The target is acyl carrier protein from Hyphomicrobiales.

Target sequence: MLEGIEPDTLERLLDLVAKEGMVERDALKPDASFEDLGIESADMVVILMAIEEEFGVYIPVDGELAEATTVGDFLKVLSERMKEGAA

Starting binder sequence: QSPKSFVLRSGMSLEELQDFQTSLRDYIKETKRKGTLNRKDFIKFLLKFLKDLSKEKRDYMINRFLQKYVN

Structure prediction before any mutation:
């Protein structure tokens, strides 16, 4: 369901999230919550800035992302932003 | 009713997080680096951003990010 994200781009994105969030790559499963991962809102801001620098996609912290609770939620928001930017 | 939302778990309001994001984004563009900020530049930015926060929020941000970047 991540049609706006190619598999190798998804892998790079998750590697970046793991690096900036200081979590194990294997813990980034779709049903993993950010609370359980120990990723707090300030950490997410840094992660989002790294994503913008790497992929050119800006995700404001106060938009749809503010309601995201899991990695899957985050990937859905990101996929939608990439589709909008690509169009 | 979003008790699991990462925004609601921080000691910062959504408005303060938005300011943090915007300020960091502008700072990164100002440095004109291709990638992420190095630790010195990020700490420098963080200290500037923190000066207008309450002591409680300043302490939260310092503890959160210094542990990440001091090691």
């Amino acid at each position: 369901m991540l049609e706006g994200i190619e598999p190798d781009t998804l892998e790079r994105l998750l590697d970046l999230v793991a690096k900036e969030g200081m979590v194990e790559r294997d813990a980034l499963k779709p049903d993993a919550s950010f609370e359980d991962l120990g990723i707090e809102s300030a950490d997410m801001v840094v992660i989002l800035m790294a994503i913008e620098e790497e992929f050119g996609v800006y995700i404001p912290v106060d938009g749809e992302l503010a309601e995201a609770t899991t990695v899957g939620d985050f990937l859905k928001v990101l996929s939608e932003r990439m589709k909008e930017g690509a169009a | 009713q979003s008790p699991k939302s990462f925004v609601l778990r921080s000691g910062m309001s959504l408005e303060e997080l938005q300011d943090f994001q915007t300020s960091l984004r502008d700072y990164i563009k100002e440095t004109k680096r291709k990638g992420t900020l190095n630790r010195k530049d990020f700490i420098k930015f963080l200290l500037k951003f923190l000066k207008d926060l309450s002591k409680e929020k300043r302490d939260y941000m310092i503890n959160r990010f210094l542990q990440k970047y001091v090691n």

Every structure and binding effect described here is a computational prediction, not a measurement.

The first variant, Lys4His/Arg64Thr, leaves computed binding about the same. In the binder's fourth helix, Arg64 forms salt bridges with target Glu40 and Asp43 and a hydrogen bond to the backbone of Gly38, whereas the short threonine only grazes Glu40. In the binder's opening loop, histidine makes less contact with target Thr69 than lysine does. A new salt bridge from binder Lys32 to target Glu53 may offset these losses. The starting design remains the parent sequence, the best so far and the basis for the next swap.

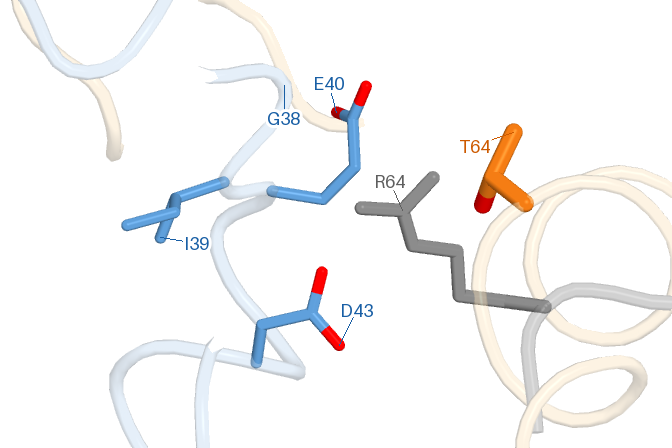
Arg64Thr beside target Gly38, Ile39, Glu40 and Asp43, with the old side chain gray, the new one orange and target residues blue. Dashes in these pictures mark polar contacts in a single prediction; the discussion ignores those that don't recur across predictions.

Arg64Tyr, on its own, is predicted to be harmless but no help, and is not kept. The uncharged ring gives up arginine's salt bridges and rests against target Val46, while the binder shifts to bring its Leu14 against target Ala66. In the starting design, a positive charge at position 64 appears dispensable.

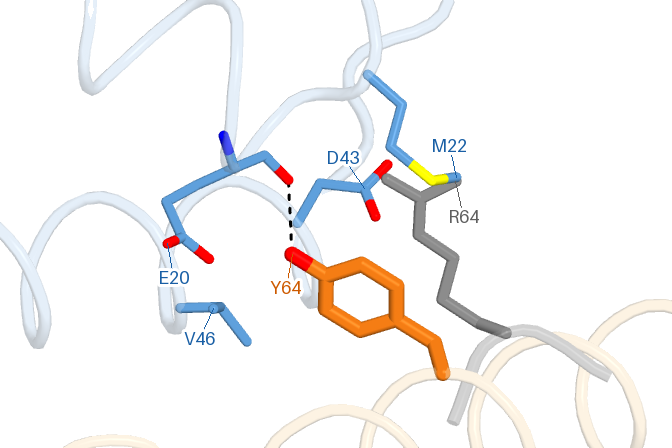
Arg64Tyr with target Glu20, Met22, Asp43 and Val46, the old binder overlaid on the new pose.

Leu14Phe/Ile28Thr is inferior by the score. Both positions lie in the binder's second helix, where Leu14 meets target Asp62 and Ile28 meets target Met49. The variant cannot be placed reliably on the target, so its contacts are unknown. Added bulk at 14 or lost hydrophobic surface at 28 could be responsible.

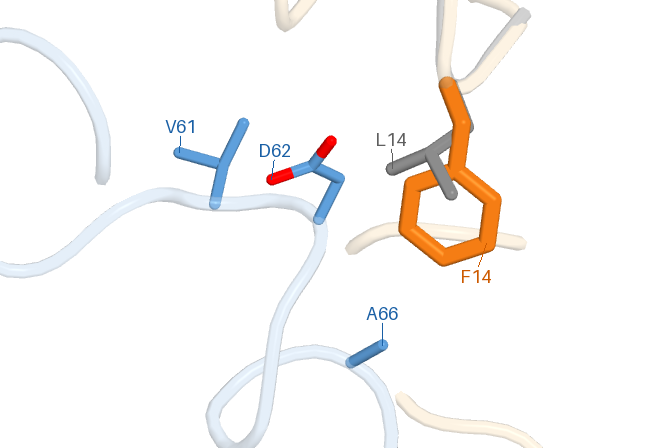
Leu14Phe near target Val61, Asp62 and Ala66.

With Phe6Trp/Leu50Tyr, computed binding goes up. Phe6, in the binder's first helix, rests against target Ser41. Tryptophan keeps that contact, extends to target Met44, Val61 and Ala66, and hydrogen-bonds to the backbone of Leu65. Its larger ring system carries an NH donor, which suits a hydrophobic patch edged by exposed backbone. The pose also shifts, and binder Tyr60 gains a hydrogen bond to target Asp43. Position 50, in the third helix, has no consistent target contact before or after, so tryptophan is the likelier contributor, though this pair does not separate them. Both swaps enter the parent sequence.

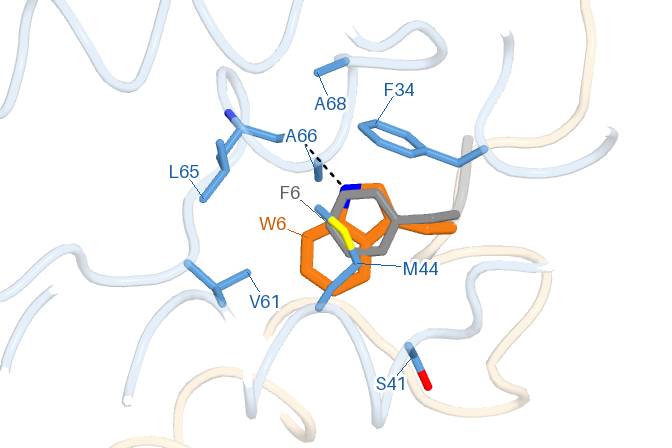
Phe6Trp among target Phe34, Ser41, Met44, Val61, Leu65, Ala66 and Ala68.

Lys4Ile/Leu14Asp is expected to be a much weaker binder. In the new parent sequence, Lys4 only brushes target Glu35, while Leu14 lies against target Val61 and Asp62. No dependable model of the variant's complex emerges. Plausibly, aspartate removes a hydrophobic contact and sets like charges side by side, although losing the lysine could also matter against so acidic a target.

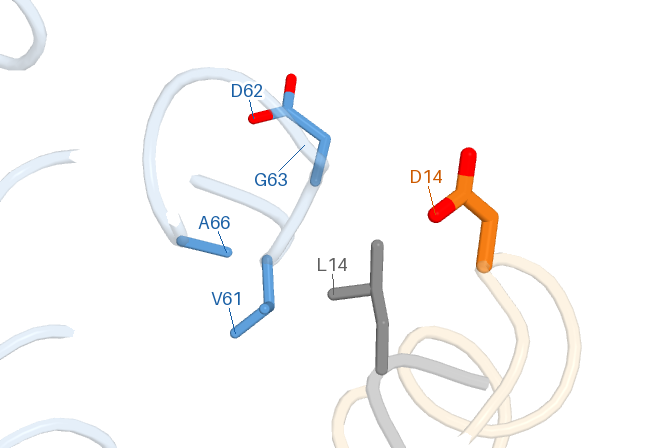
Leu14Asp overlaid on the earlier pose, with target Val61, Asp62, Gly63 and Ala66.

Trp6Ile is predicted to bind worse. Isoleucine still reaches target Ser41 and Met44 and adds Phe34, but it loses Val61, Ala66 and the hydrogen bond to the Leu65 backbone. This single swap shows that tryptophan matters to the prediction, and suggests that a smaller hydrophobic group cannot do the same job.

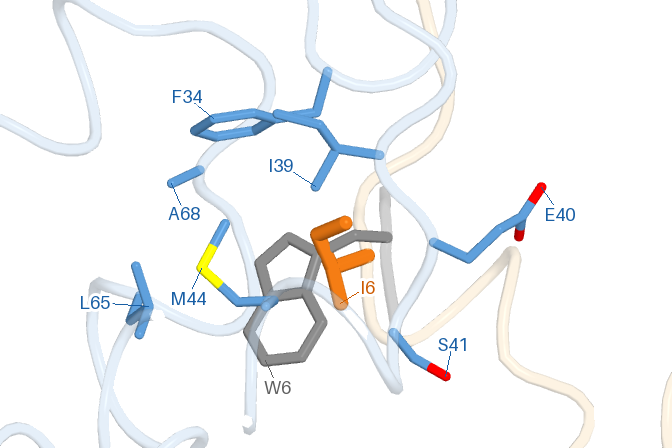
Trp6Ile with target Phe34, Ser41, Met44, Leu65 and their neighbors.

For Gln21Val/Met61Lys, computed binding goes down sharply. Gln21, in the binder's second helix, lies against target Tyr58 and Pro60 and hydrogen-bonds to the backbone of Ile59 and Val61. Valine has no polar side-chain atoms and simply touches target Val45 and Val61. In the fourth helix, Met61 contacts target Glu40 and Ala42, whereas lysine pairs with Asp43. The pose shifts, and binder Tyr60 and Arg64 lose their own bonds to that aspartate, so the new salt bridge may cost more than it supplies. Either swap could account for the drop.

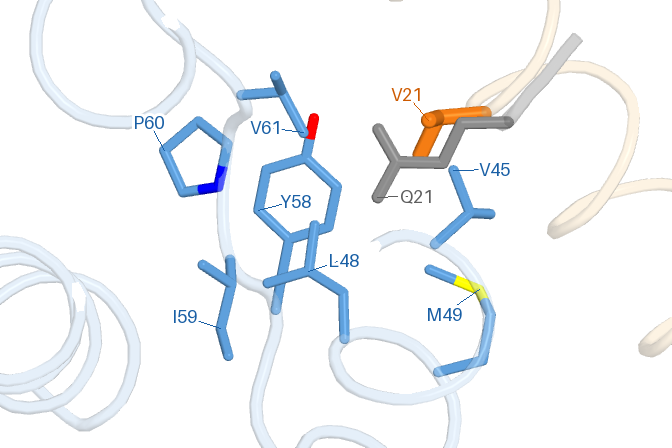
Gln21Val facing target Val45, Leu48, Met49 and the stretch from Tyr58 to Val61.

The swap Trp6Leu is predicted to be very harmful. Leucine settles against target Phe34, Ile39, Glu40 and Met44, and its backbone hydrogen-bonds to Ser41. Like isoleucine, it gives up target Val61, Leu65 and Ala66, which may be the important loss in this pose. The contacts do not explain why leucine fares worse than its isomer.

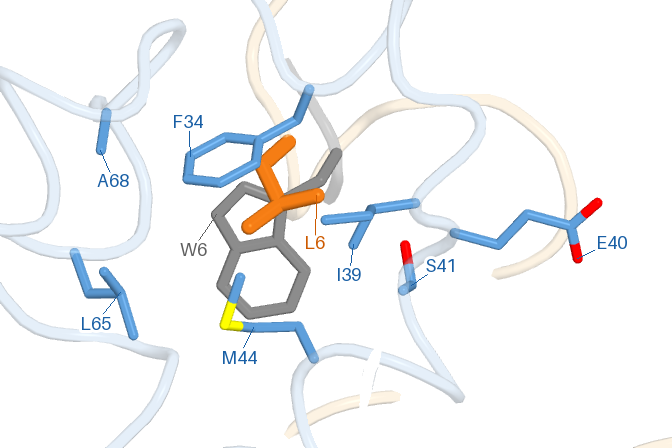
Trp6Leu with target Phe34, Ile39, Glu40, Ser41, Met44, Leu65 and Ala68.

Gln21Asp/Leu24Gly is far inferior by the score, and its position on the target is uncertain. Aspartate is shorter than glutamine, lacks its amide donor and brings negative charge toward an acidic protein. Glycine removes the side chain that covers target Met49 and tends to destabilize helices. Any of these effects could contribute.

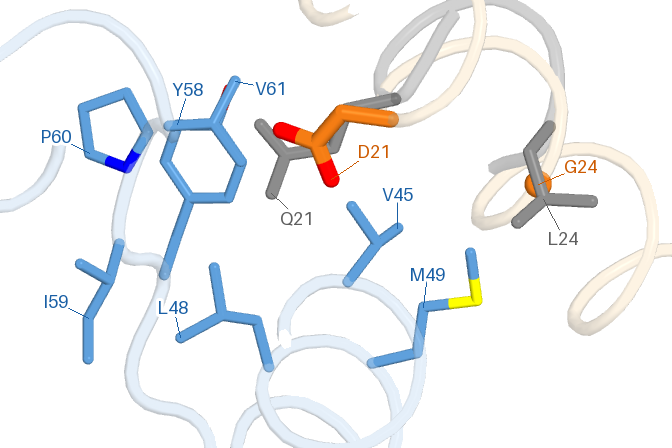
Gln21Asp/Leu24Gly opposite target Val45, Leu48, Met49 and Tyr58 through Val61.

Met61Lys/Lys68Tyr is predicted to bind much worse. Binder Lys68, in the fourth helix, forms salt bridges with target Glu20 and Glu53 and leans on Val46; tyrosine only skims target Ala50 and Glu53. Lys61 again pairs with target Asp43, and binder Tyr60 and Arg64 again lose their bonds to it. The repetition suggests that lysine competes with its neighbors for the same partner, although neither variant tests it alone.

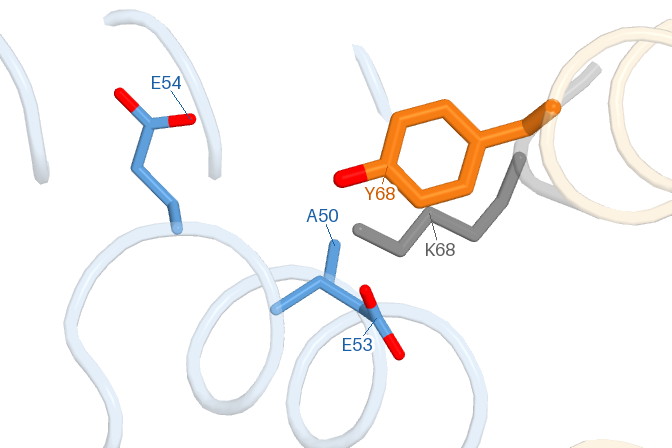
Lys68Tyr near target Ala50, Glu53 and Glu54, the old binder overlaid on the new pose.

Arg9Lys is expected to give a weaker binder. From the first helix, Arg9 lies along target Glu35, hydrogen-bonds to the backbone of Ile39 and forms a salt bridge with Glu40. Lysine keeps the charge but engages only Glu35. Arginine's broad guanidinium group can serve several acceptors at once, so geometry probably matters here as well as charge.

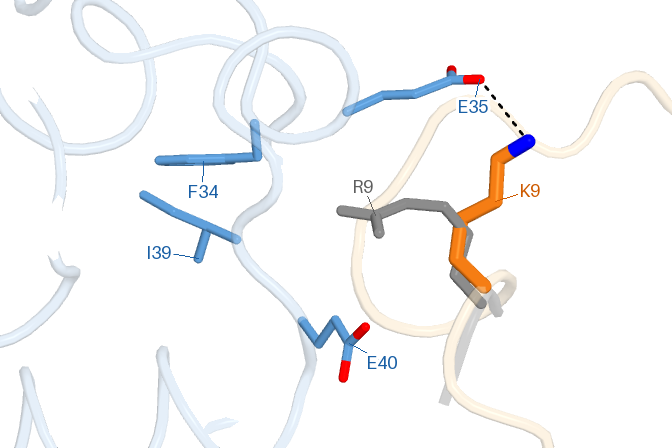
Arg9Lys beside target Phe34, Glu35, Ile39 and Glu40.

With Arg9His/Tyr69Val, computed binding falls steeply. Histidine preserves the hydrogen bond to target Ile39 and touches Phe34 and Glu35, but this shorter, mostly neutral side chain makes no salt bridge with Glu40. Near the end of the binder's fourth helix, valine loses tyrosine's faint contact with target Met49 and Glu53. The missing Glu40 bridge echoes Arg9Lys, though the second swap may add to the penalty.

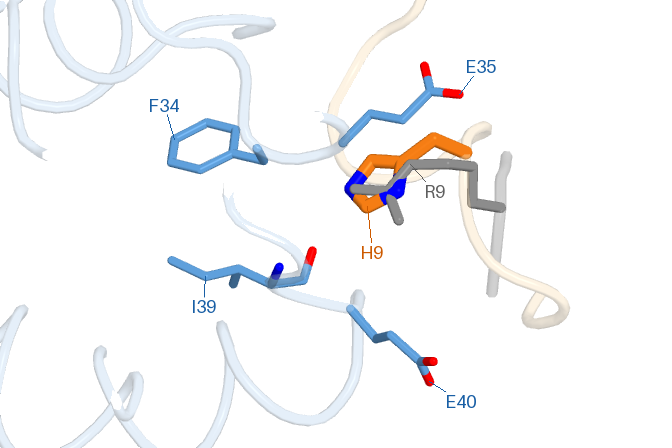
Arg9His beside target Phe34, Glu35, Ile39 and Glu40.

Trp6Asn/Gln21Ile is about level with the parent sequence by the score. Asparagine makes only glancing contact with target Ala66 and Glu67, and isoleucine trades glutamine's hydrogen bonds for hydrophobic contact with target Leu48 and Val61. The binder moves, carrying its Val7 from target Ala66 to Phe34, Glu35 and Glu40. A different pose may compensate for the missing tryptophan and glutamine, but the contacts do not clearly explain how. Neither swap is kept.

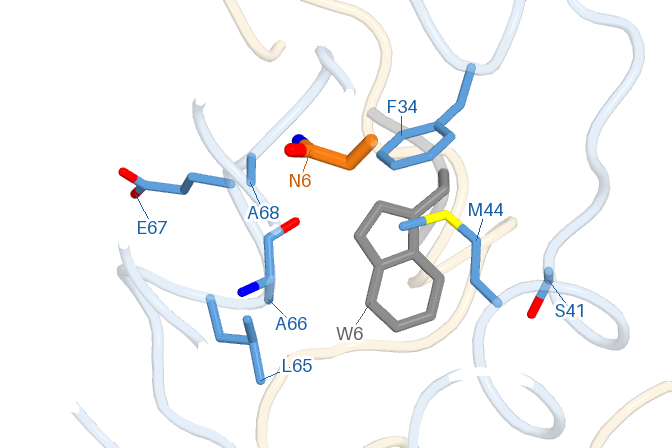
Trp6Asn with target Phe34, Ser41, Met44 and Leu65 through Ala68.

Gln18Trp/Phe65Trp is predicted to bind about equally well. In the binder's second helix, position 18 exchanges a hydrogen bond to the backbone of target Val61 for contact with Asp62. In the fourth, the larger ring at 65 keeps target Val45 and Val46 while trading Ala42 for Met49. Gains and losses may simply cancel, and the parent sequence stands.

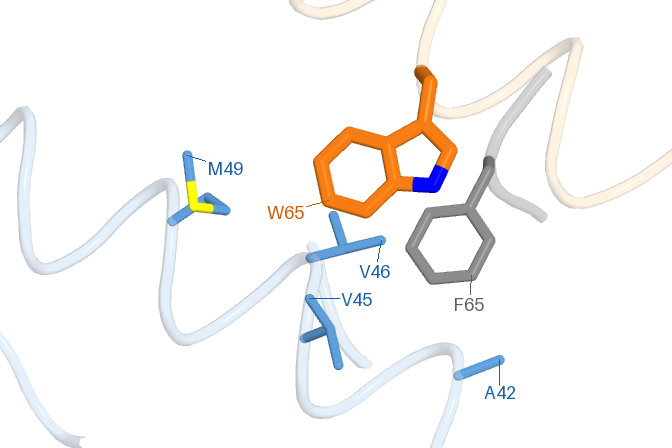
Phe65Trp against target Ala42, Val45, Val46 and Met49.

Thr22Asp/Met61Ala is superior by the score. In the second helix, Thr22 hardly reaches target Tyr58, whereas aspartate, a good acceptor, forms a hydrogen bond with it. Alanine at 61 gives up methionine's contact with target Glu40 and retains only a trace with Ala42, but unlike lysine it leaves the neighboring bonds to target Asp43 intact. The gain could come from the new hydrogen bond, from reduced crowding at 61, or from both. The pair is carried forward.

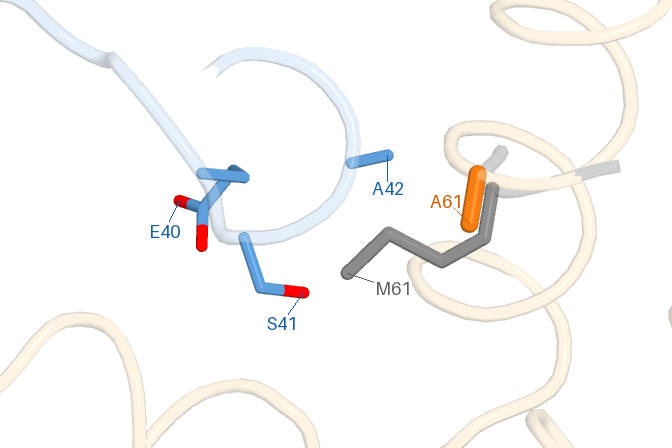
Met61Ala next to target Glu40, Ser41 and Ala42.

Leu8Ala is predicted to be helpful and joins the parent sequence. Neither side chain at this first-helix position makes lasting contact with the target, so the interface offers no explanation. Alanine favors helices and might steady the segment bearing binder Trp6 and Arg9, but that is conjecture.

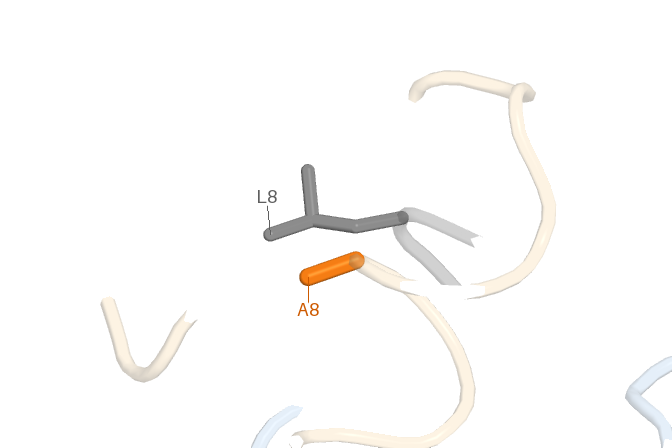
Leu8Ala, with no target residue near enough to be drawn.

Val7Trp/Tyr60Arg sends computed binding far down. In the first helix, tryptophan keeps valine's contact with target Ala66 and adds a hydrogen bond to its backbone. However, the parent sequence's links from binder Ser5 to target Glu67 and from binder Trp6 to target Ala68 disappear. In the fourth helix, Tyr60 lies over target Glu40 and Asp43 and hydrogen-bonds to the latter, while arginine offers just a salt bridge to Glu40. Each swap makes a new bond, yet together they seem to displace more valuable ones.

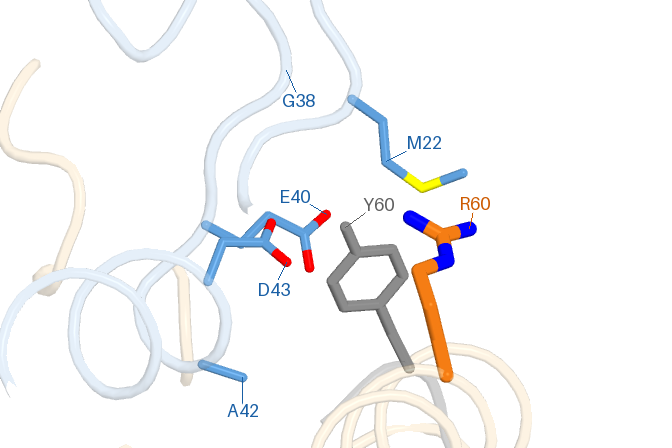
Tyr60Arg among target Met22, Gly38, Glu40, Ala42 and Asp43.

The variant Arg9Thr/Tyr60Ala is expected to be a weaker binder. Threonine touches target Glu40 and hydrogen-bonds to the backbone of Ser41, but arginine's salt bridge and its bond to target Ile39 are gone. Alanine at 60 falls out of regular contact altogether. Both swaps withdraw polar bonds from the target's Glu40 and Asp43 patch, a likely cause of the decline.

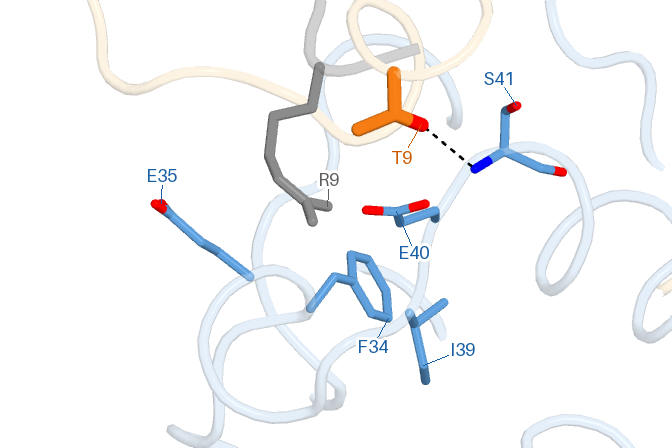
Arg9Thr with target Phe34, Glu35, Ile39, Glu40 and Ser41.

Ile28Trp is predicted to bind far worse. Both side chains reach from the second helix to target Met49, so the local contact does not explain the result. Elsewhere, binder Arg9 loses its salt bridge with target Glu40, hinting that the bulky ring disturbs the fit beyond its own site.

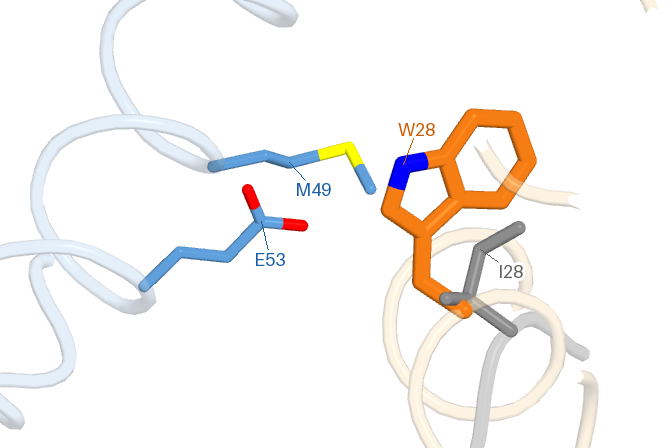
Ile28Trp beside target Met49 and Glu53.

The best design overall carries Phe6Trp/Leu8Ala/Thr22Asp/Leu50Tyr/Met61Ala. It is predicted to bind far better than the starting design, and its interface is modelled with confidence.

Final binder sequence: QSPKSWVARSGMSLEELQDFQDSLRDYIKETKRKGTLNRKDFIKFLLKFYKDLSKEKRDYAINRFLQKYVN

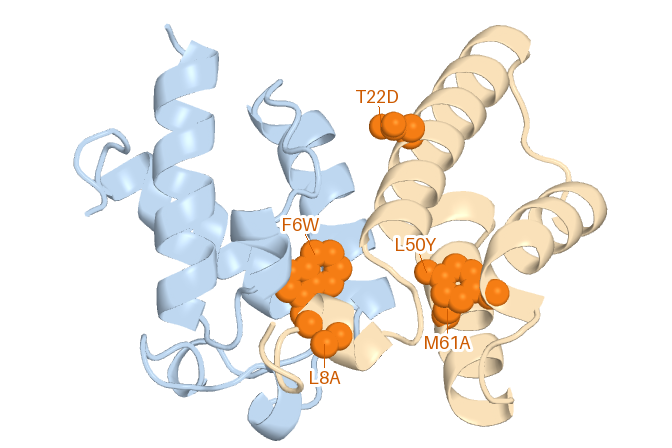
The whole final complex, with the target pale blue, the binder pale orange and the side chains that differ from the start as orange spheres.

Against this target, the predictions favor a binder that covers hydrophobic surface, hydrogen-bonds to exposed backbone and meets acidic residues with well-placed partners. In the first helix, they favor tryptophan at 6, spanning target Phe34, Met44, Val61 and Ala66 and bonding to the Leu65 backbone. They also favor arginine at 9, reaching target Ile39 and Glu40, and alanine over leucine at the noncontacting position 8.

In the second helix, the favored design sets Leu14 against target Val61, Asp62 and Ala66, with Leu24 and Ile28 over target Met49. Binder Gln21 bonds to the target backbone, and Asp22 to target Tyr58. In the fourth helix, Tyr60 bonds to target Asp43, position 61 can be small, an aromatic ring at 65 covers target Val45 and Val46, and Lys68 pairs with target Glu20. Binder Arg64 adds salt bridges, though it is replaceable in the starting design. Most preferences in these two helices rest on paired swaps and are less certain.

The predictions disfavor isoleucine or leucine at 6, lysine at 9 and tryptophan at 28. With the same caution about pairs, they also disfavor histidine or threonine at 9, aspartate at 14 or 21, glycine at 24 and lysine at 61. Replacing Trp6 and Gln21 together is tolerated in one shifted pose, but brings no predicted gain. Acidic as the target is, they favor positive charge only where it leaves the surrounding bonds intact.